Designing an antibody Fv against a DUF7660 domain-containing protein

The target is a DUF7660 domain-containing protein: MTMELESYLDKVIDEASFLEFARALQADKADEDRSEKKNPSNPYSHGCNGWQNTTIEGFLESAAAWAEDCDFGEALEPNANPWKKFALFLYGGKIYE

The starting Fv, with its heavy chain (HC) and light chain (LC) each numbered sequentially: VH: EVQLQQSGAELVRPGALVKLSCKASGFTSTNYFIHWVKQRPEQGLEWIGWIYLLTLILIYDPRFRGKASITADTSSNTAYLQLSSLTSEDAAVYYCATLQKLGGEMLNYWGQGTTLTVSA VL: DIQMTQSPSSLFASLGGKVTITCKASQDTRNDLAWFQHKPGKGPRLLIHYASYLQPGIPSRFSGSGSGRDYSFSISNLEPEDIATYYCLQYKGLKTFGGGTKLEIK

A model of the two together, with the target as the first chain:
Amino acid sequence: MTMELESYLDKVIDEASFLEFARALQADKADEDRSEKKNPSNPYSHGCNGWQNTTIEGFLESAAAWAEDCDFGEALEPNANPWKKFALFLYGGKIYE
Amino acid sequence: EVQLQQSGAELVRPGALVKLSCKASGFTSTNYFIHWVKQRPEQGLEWIGWIYLLTLILIYDPRFRGKASITADTSSNTAYLQLSSLTSEDAAVYYCATLQKLGGEMLNYWGQGTTLTVSA
Amino acid sequence: DIQMTQSPSSLFASLGGKVTITCKASQDTRNDLAWFQHKPGKGPRLLIHYASYLQPGIPSRFSGSGSGRDYSFSISNLEPEDIATYYCLQYKGLKTFGGGTKLEIK
């Protein structure tokens, strides 16, 4: 399951593939939220898909911090086009604390 | 039973390059981070950076950019720390660790440490 | 980059006593702060995460508190096994350890 989201991220090159990734990211969070509802944990824990941020404010804060701290992933993918950089930004909102 | 097994002690010359390894076992997926931490008596613990095994996305503390290079081989669940242009300041014990929130817990596994000695 | 100031740098205490260690962050860490115990020859051991949440298997005589930029860690009923160096770690974004506190017990 996690391999599917990252496949969409790897494929981002334009507006259409970015939107596909964004929808996959939304579905990944929805799946984690559904799992958390069945097996609630304390408010400081995170779900099974590895989301490090559980609020919109936290997600955006982490995405922005990621962009500042790693230059939009420049070391990982130098000279990425803007759609890929934006996808990496959003993905940072999931995995960065 | 999660374990992080680090490579053995290294003795290297100034200006050389070294690559340390950290093999993870007992994980059921690649959905985990490997952190690298430097430990010197005078400086305590210093965080170097992490790599996310699922995507190979990584981040460094700015003080270690140009000095440290973190990589991983997902097929063997092994992370690597490469240190270049070694000086006496690089002599330390280097730890790998998992530190992340997952499933109502904080995952906390540490390797045994690798001692790096730099001598002429 | 968040700076962490840990105090004191060293402590002497008696068995059965209580000690308190503090960490002050240069910015709000939103309780993304952990406390580690480090003994020679071993990897660090996580005691507390999210400022006050005790790890499974860690005795309740260890505690943490604080929020924002100011965090405290205490050990009560000190035992010989508590001789170690203790570190805070802020883990919001880039990770930063405090300078450490060496604890010795008499």
């Amino acid at each position: 399951m996690t391999m599917e989201l990252e496949s969409y991220l790897d494929k981002v090159i334009d507006e259409a593939s970015f939107l596909e990734f964004a929808r996959a990211l939304q579905a990944d969070k929805a799946d984690e939220d559904r799992s958390e509802k069945k097996n609630p944990s304390n408010p400081y824990s995170h779900g099974c898909n590895g989301w490090q941020n559980t609020t919109i404010e936290g997600f955006l804060e982490s995405a922005a911090a990621w962009a500042e701290d790693c230059d939009f992933g420049e070391a990982l993918e130098p000279n990425a086009n803007p759609w890929k950089k934006f996808a990496l930004f959003l993905y940072g909102g999931k995995i960065y604390e | 039973e999660v374990q992080l097994q680090q490579s053995g002690a290294e003795l290297v010359r100034p200006g050389a390059l070294v690559k340390l390894s950290c093999k993870a076992s007992g994980f059921t997926s690649t959905n985990y981070f490997i952190h690298w931490v430097k430990q010197r008596p005078e400086q305590g613990l210093e965080w170097i950076g992490w790599i996310y095994l699922l995507t190979l996305i990584l981040i460094y503390d700015p003080r270690f950019r140009g000095k440290a290079s973190i990589t991983a081989d997902t097929s063997s669940n092994t992370a690597y720390l490469q240190l270049s242009s070694l000086t006496s300041e690089d002599a330390a014990v280097y730890y790998c660790a998992t530190l992340q929130k997952l499933g109502g817990e904080m995952l906390n596994y540490w390797g045994q440490g690798t001692t790096l000695t730099v001598s002429a | 980059d968040i700076q962490m100031t840990q105090s004191p740098s060293s402590l002497f205490a008696s068995l059965g006593g209580k000690v308190t260690i503090t960490c002050k962050a240069s910015q709000d860490t939103r309780n993304d702060l952990a406390w580690f115990q480090h003994k020679p020859g071993k990897g660090p051991r996580l005691l507390i995460h999210y400022a006050s949440y005790l790890q499974p298997g860690i005795p309740s005589r260890f505690s943490g508190s604080g929020s924002g930029r100011d965090y405290s860690f205490s050990i009560s009923n000190l035992e010989p096994e508590d001789i170690a160096t203790y570190y805070c770690l802020q883990y919001k974004g880039l990770k930063t350890f405090g300078g450490g506190t060496k604890l010795e017990i008499k």

Every structure and binding outcome here is computed, not measured.

In the first trial, HC K101N + LC K92N strongly disfavors predicted binding relative to the starting design, our initial template. HC K101 rests on target H46 and hydrogen-bonds to target Q52 through its backbone, while LC K92 forms a salt bridge with target E61. Asparagine cannot supply that charge, which may contribute, but the variant has no reliable pose to inspect.

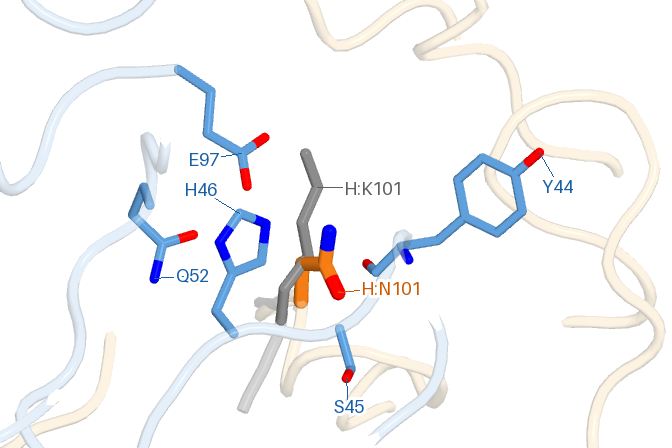
HC K101N, laid onto the template's pose near target H46 and Q52, with the old side chain gray, the new one orange and target residues blue. These views use one predicted model apiece and draw its polar contacts as dashes; the text counts only contacts that most of the models share.

The HC I59K + HC G103E variant is predicted to be beneficial and becomes the template. HC K59 keeps the contact with target Y96 but leaves target D69 and C70, and HC E103 finds no steady partner. The gain may come from a shifted pose, in which HC F33 meets target Q52 and HC W50 hydrogen-bonds to the backbone of target E97.

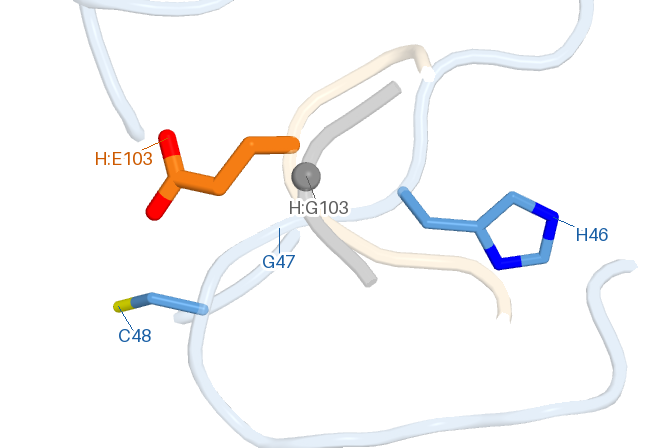
HC G103E near target H46, G47 and C48.

HC L54Y + HC L58W + HC K59R seems to hurt predicted binding, so the template stands. HC Y54 stays against target E6, HC W58 reaches target C70, A75 and L76, and HC R59 pairs with target D69. These additions do not explain the decline, though the binder also moves and loses the salt bridge from LC K95 to target E97.

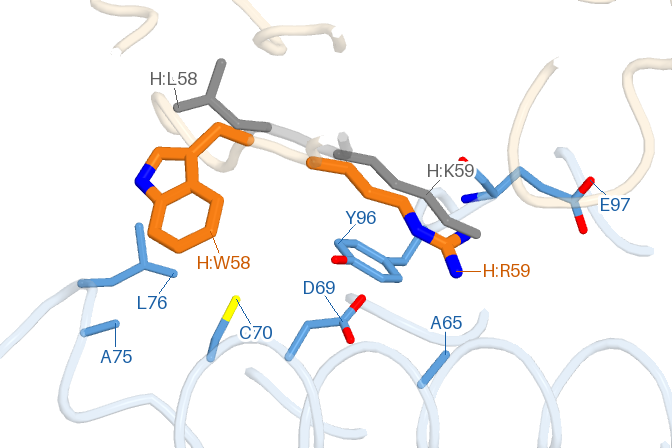
HC K59R and HC L58W near target D69, C70, L76 and Y96.

Applied to the template, HC K59V + HC K101Y strongly disfavors modelled binding and is dropped. It replaces one lysine lying against target Y96 and another hydrogen-bonded to target Q52. Losing two positive charges may be costly against this acidic target, but no dependable pose emerges to check that.

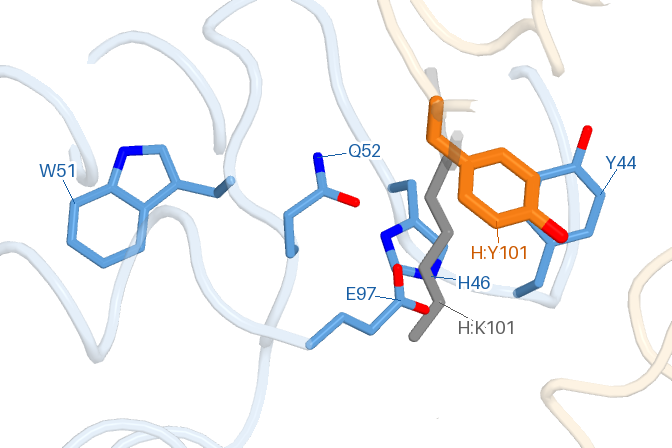
HC K101Y near target H46, W51 and Q52.

For HC K101L + LC D32K + LC K92R, the computed verdict is beneficial, and all three are carried forward. LC D32 holds a negative charge beside target E97; lysine turns that repulsion into a salt bridge and also hydrogen-bonds to target N53. LC R92 preserves the bridge to target E61, while HC L101 loses steady contact with target Q52. The charge reversal is a plausible contributor, though it is not tested alone.

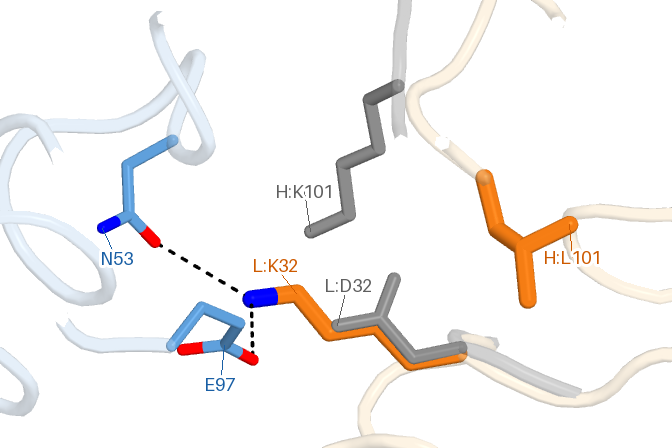
HC K101L and LC D32K with target N53 and E97, the old binder laid onto the new pose.

HC F33L + HC Y52S appears to hurt predicted binding badly and is discarded. Both original rings sit against target I95, with HC F33 also touching target Q52 and HC Y52 bonding to the backbone of target N49. Smaller side chains probably leave this patch poorly covered, although the variant cannot be placed with confidence.

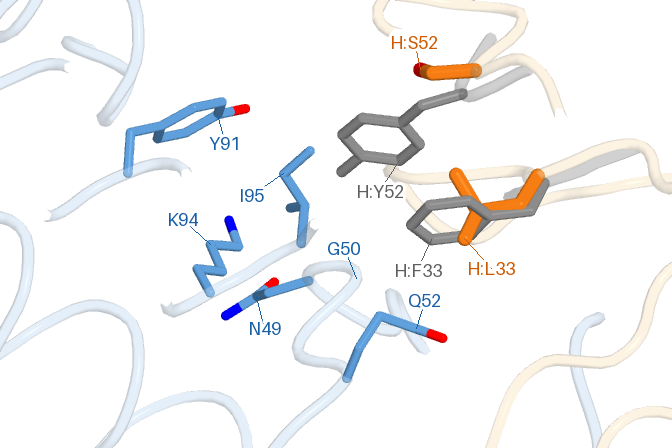
HC Y52S and HC F33L, laid onto the template's pose near target N49, Q52 and I95.

On the same template, HC L54A + HC K59I + HC L107Q strongly disfavors predicted binding. HC A54 still touches target E6, and HC position 107 has no steady contact either way. HC I59 trades target E97 for target D69, and HC W50 loses its backbone bond to target E97. A looser hold on that residue may be the cost.

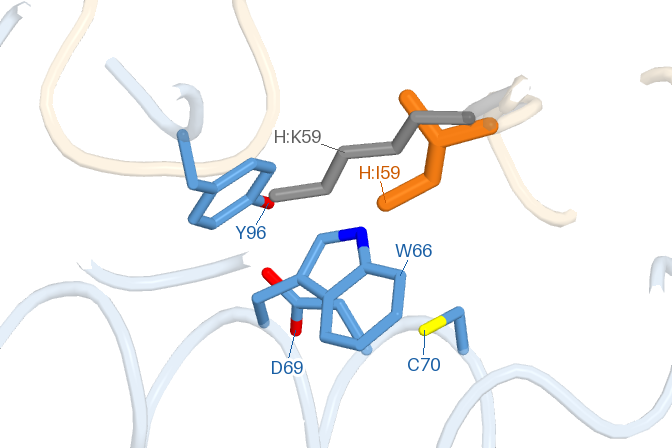
HC K59I near target D69 and Y96, the old binder laid onto the new pose.

The HC G26W + HC G104V variant is computed to be detrimental and is not kept. HC W26 gains a contact with target Y44, while HC V104 loses the glycine's faint touch on target E36. The pose shifts and HC W50 comes off target I95, which may outweigh the new packing.

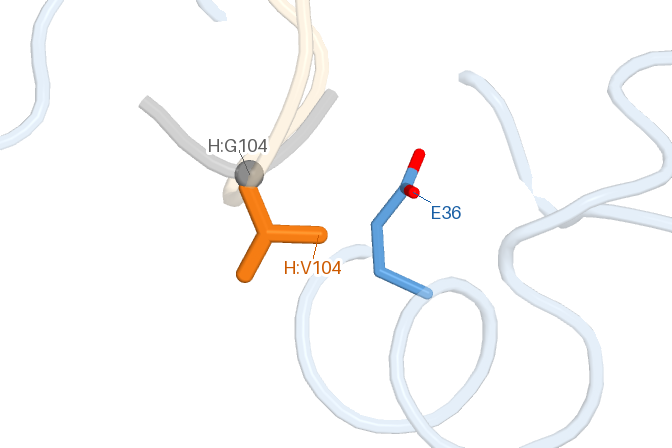
HC G104V near target E36.

HC E105D + LC R30E + LC R92K seems to weaken predicted binding, leaving the template unchanged. The shorter HC D105 avoids a close like charge at target E32. However, LC E30 gives up the arginine's salt bridges to target E57 and E61, and LC K92 only grazes target E61. This acidic patch appears to prefer positive partners.

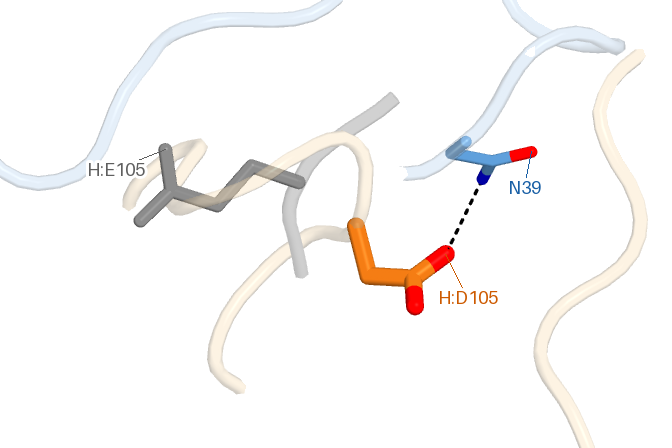
HC E105D near target N39, the old binder laid onto the new pose.

Added to the template, HC N31A + LC R92Y + LC G93T strongly disfavors computed binding and is dropped. Each substitution removes a polar link: HC N31 to the backbone of target C48, LC R92 to target E61, and the LC G93 backbone to target E97. LC R30 also loses its bridge to target E61, so the damage may be cumulative.

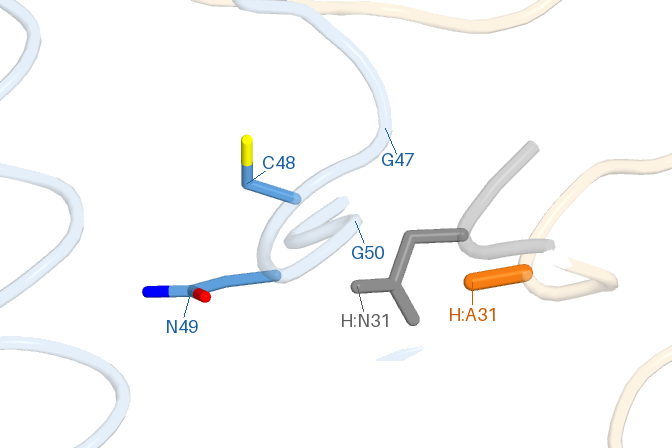
HC N31A near target C48 and N49.

For HC W50M + HC L54D, the predicted verdict is highly detrimental, and the template stays. HC W50 covers target I95 and Y96 and bonds to the backbone of target E97; methionine has neither its broad ring nor its ring NH. HC L54D also puts an acid where leucine touches target E6. Either could matter, but the variant's pose is unresolved.

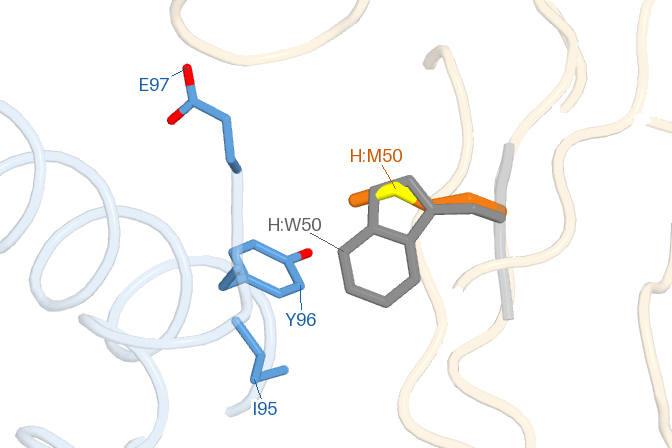
HC W50M, laid onto the template's pose near target I95, Y96 and E97.

HC S29R + HC I57P + HC L58I seems to hurt modelled binding and is set aside. HC R29 adds a hydrogen bond to target N49, and HC position 58 still only brushes target Y96. HC I57 nestles among target W66, L76, Y91 and I95, whereas proline reaches only the first and last, probably underfilling this hydrophobic patch.

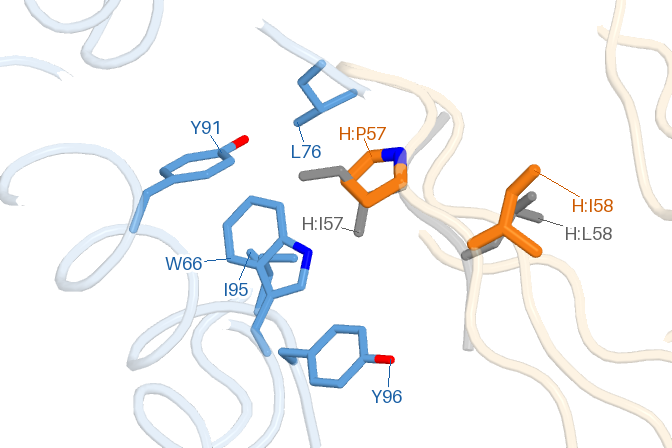
HC I57P and HC L58I near target W66, L76, Y91, I95 and Y96.

Applied to the template, HC W50L + HC G104F + LC K32R strongly disfavors predicted binding and is discarded. It removes the tryptophan ring from target I95 and Y96, adds bulk near target E36, and reshapes the positive partner of target E97. With no trustworthy pose, these effects cannot be separated.

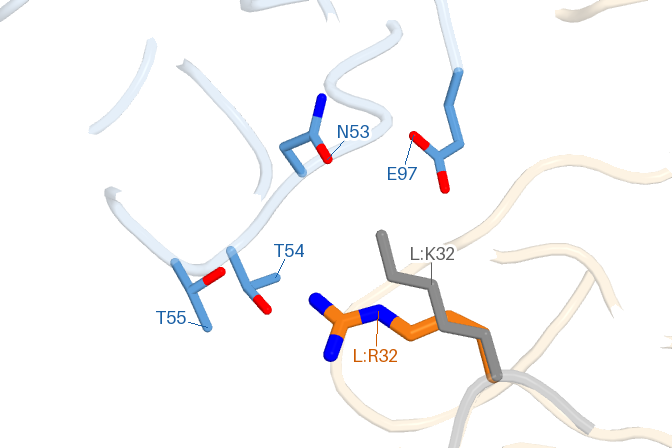
LC K32R, laid onto the template's pose near target N53 and E97.

The HC K59V + LC R30K + LC R92K variant is predicted to be highly detrimental and is not kept. HC V59 leaves target E97 for target W66 and C70. LC K92 retains the bridge to target E61, but LC K30 loses those to target E57 and E61. Conserving a charge does not guarantee conserving its contacts.

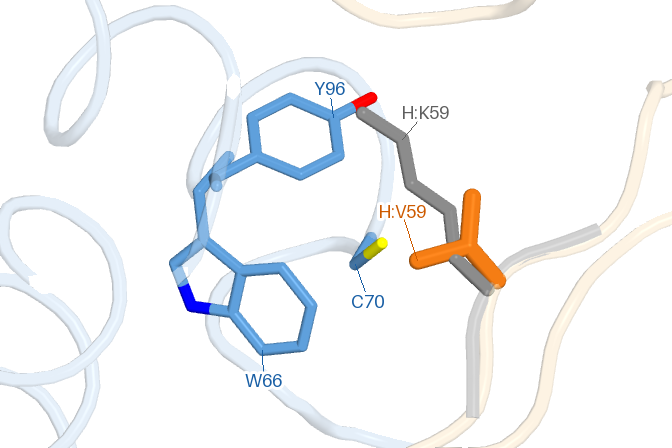
HC K59V near target W66, C70 and Y96, the old binder laid onto the new pose.

HC N31K + HC L102Y + HC E105Q seems to help predicted binding and becomes the template. HC K31 exchanges a bond to the backbone of target C48 for a salt bridge with target E4. HC Y102 leaves the leucine's partners, target Q52 and T54, to lie against target E32, P43, G47 and C48. Neutral HC Q105 removes the like charge near target E32. As the pose shifts, HC F27, HC T28 and HC Y32 engage target Y44. Any of these changes could contribute.

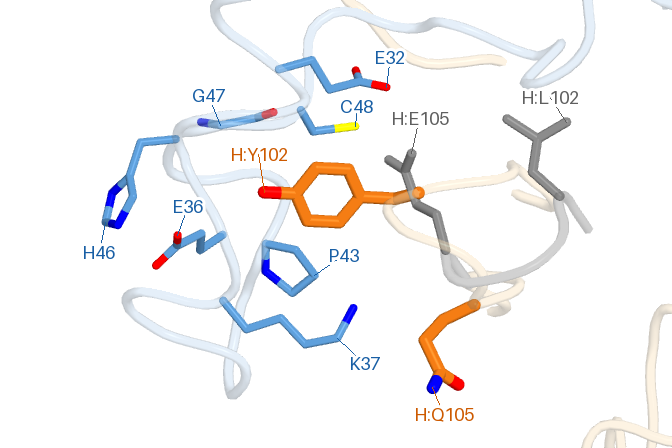
HC L102Y and HC E105Q near target E32, P43, G47 and C48, the old binder laid onto the new pose.

On this template, HC L54P + LC Y91T disfavors predicted binding and is dropped. Local contacts do not explain why: HC P54 still meets target E6, and LC position 91 still skims target E97. The cost may lie farther away, where HC F27, HC Y32 and HC T98 lose interactions with target Y44.

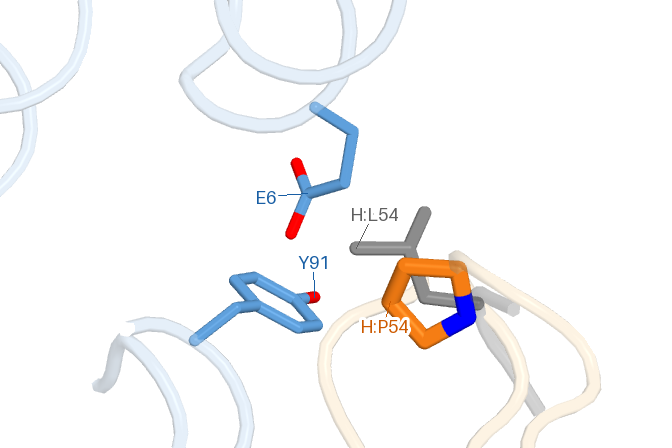
HC L54P near target E6 and Y91.

The best design overall carries HC N31K + HC I59K + HC K101L + HC L102Y + HC G103E + HC E105Q + LC D32K + LC K92R. It is predicted to bind far better than the start, with moderate confidence in the modelled interface.

Its sequence: VH: EVQLQQSGAELVRPGALVKLSCKASGFTSTKYFIHWVKQRPEQGLEWIGWIYLLTLILKYDPRFRGKASITADTSSNTAYLQLSSLTSEDAAVYYCATLQLYEGQMLNYWGQGTTLTVSA VL: DIQMTQSPSSLFASLGGKVTITCKASQDTRNKLAWFQHKPGKGPRLLIHYASYLQPGIPSRFSGSGSGRDYSFSISNLEPEDIATYYCLQYRGLKTFGGGTKLEIK

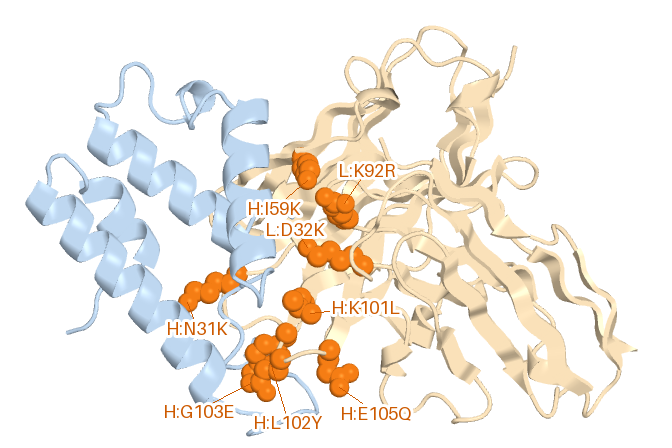
The final complex, with the target pale blue, the binder pale orange and side chains that differ from the start as orange spheres.

Because substitutions are always tested in groups, the preferences at single positions are inferences. The predictions favor an aromatic core of HC F33, HC W50 and HC Y52 around target I95 and Y96, with hydrophobic HC I57 filling the patch beside target W66 and L76. They also favor enclosing target Y44 with HC F27, HC Y32 and their polar neighbors, and having HC Y102 against nearby target P43.

Around that core, the predictions favor complementary charges: LC K32 and HC K59 at target E97, LC R92 at target E61, HC K31 at target E4, and HC E103, which pairs with target K37 in the final pose. LC R30 looks worth keeping, though its salt bridges are absent from that pose. They argue against shrinking the core side chains, placing acids beside target E97 or E32, and adding bulk at the edge at the expense of established contacts.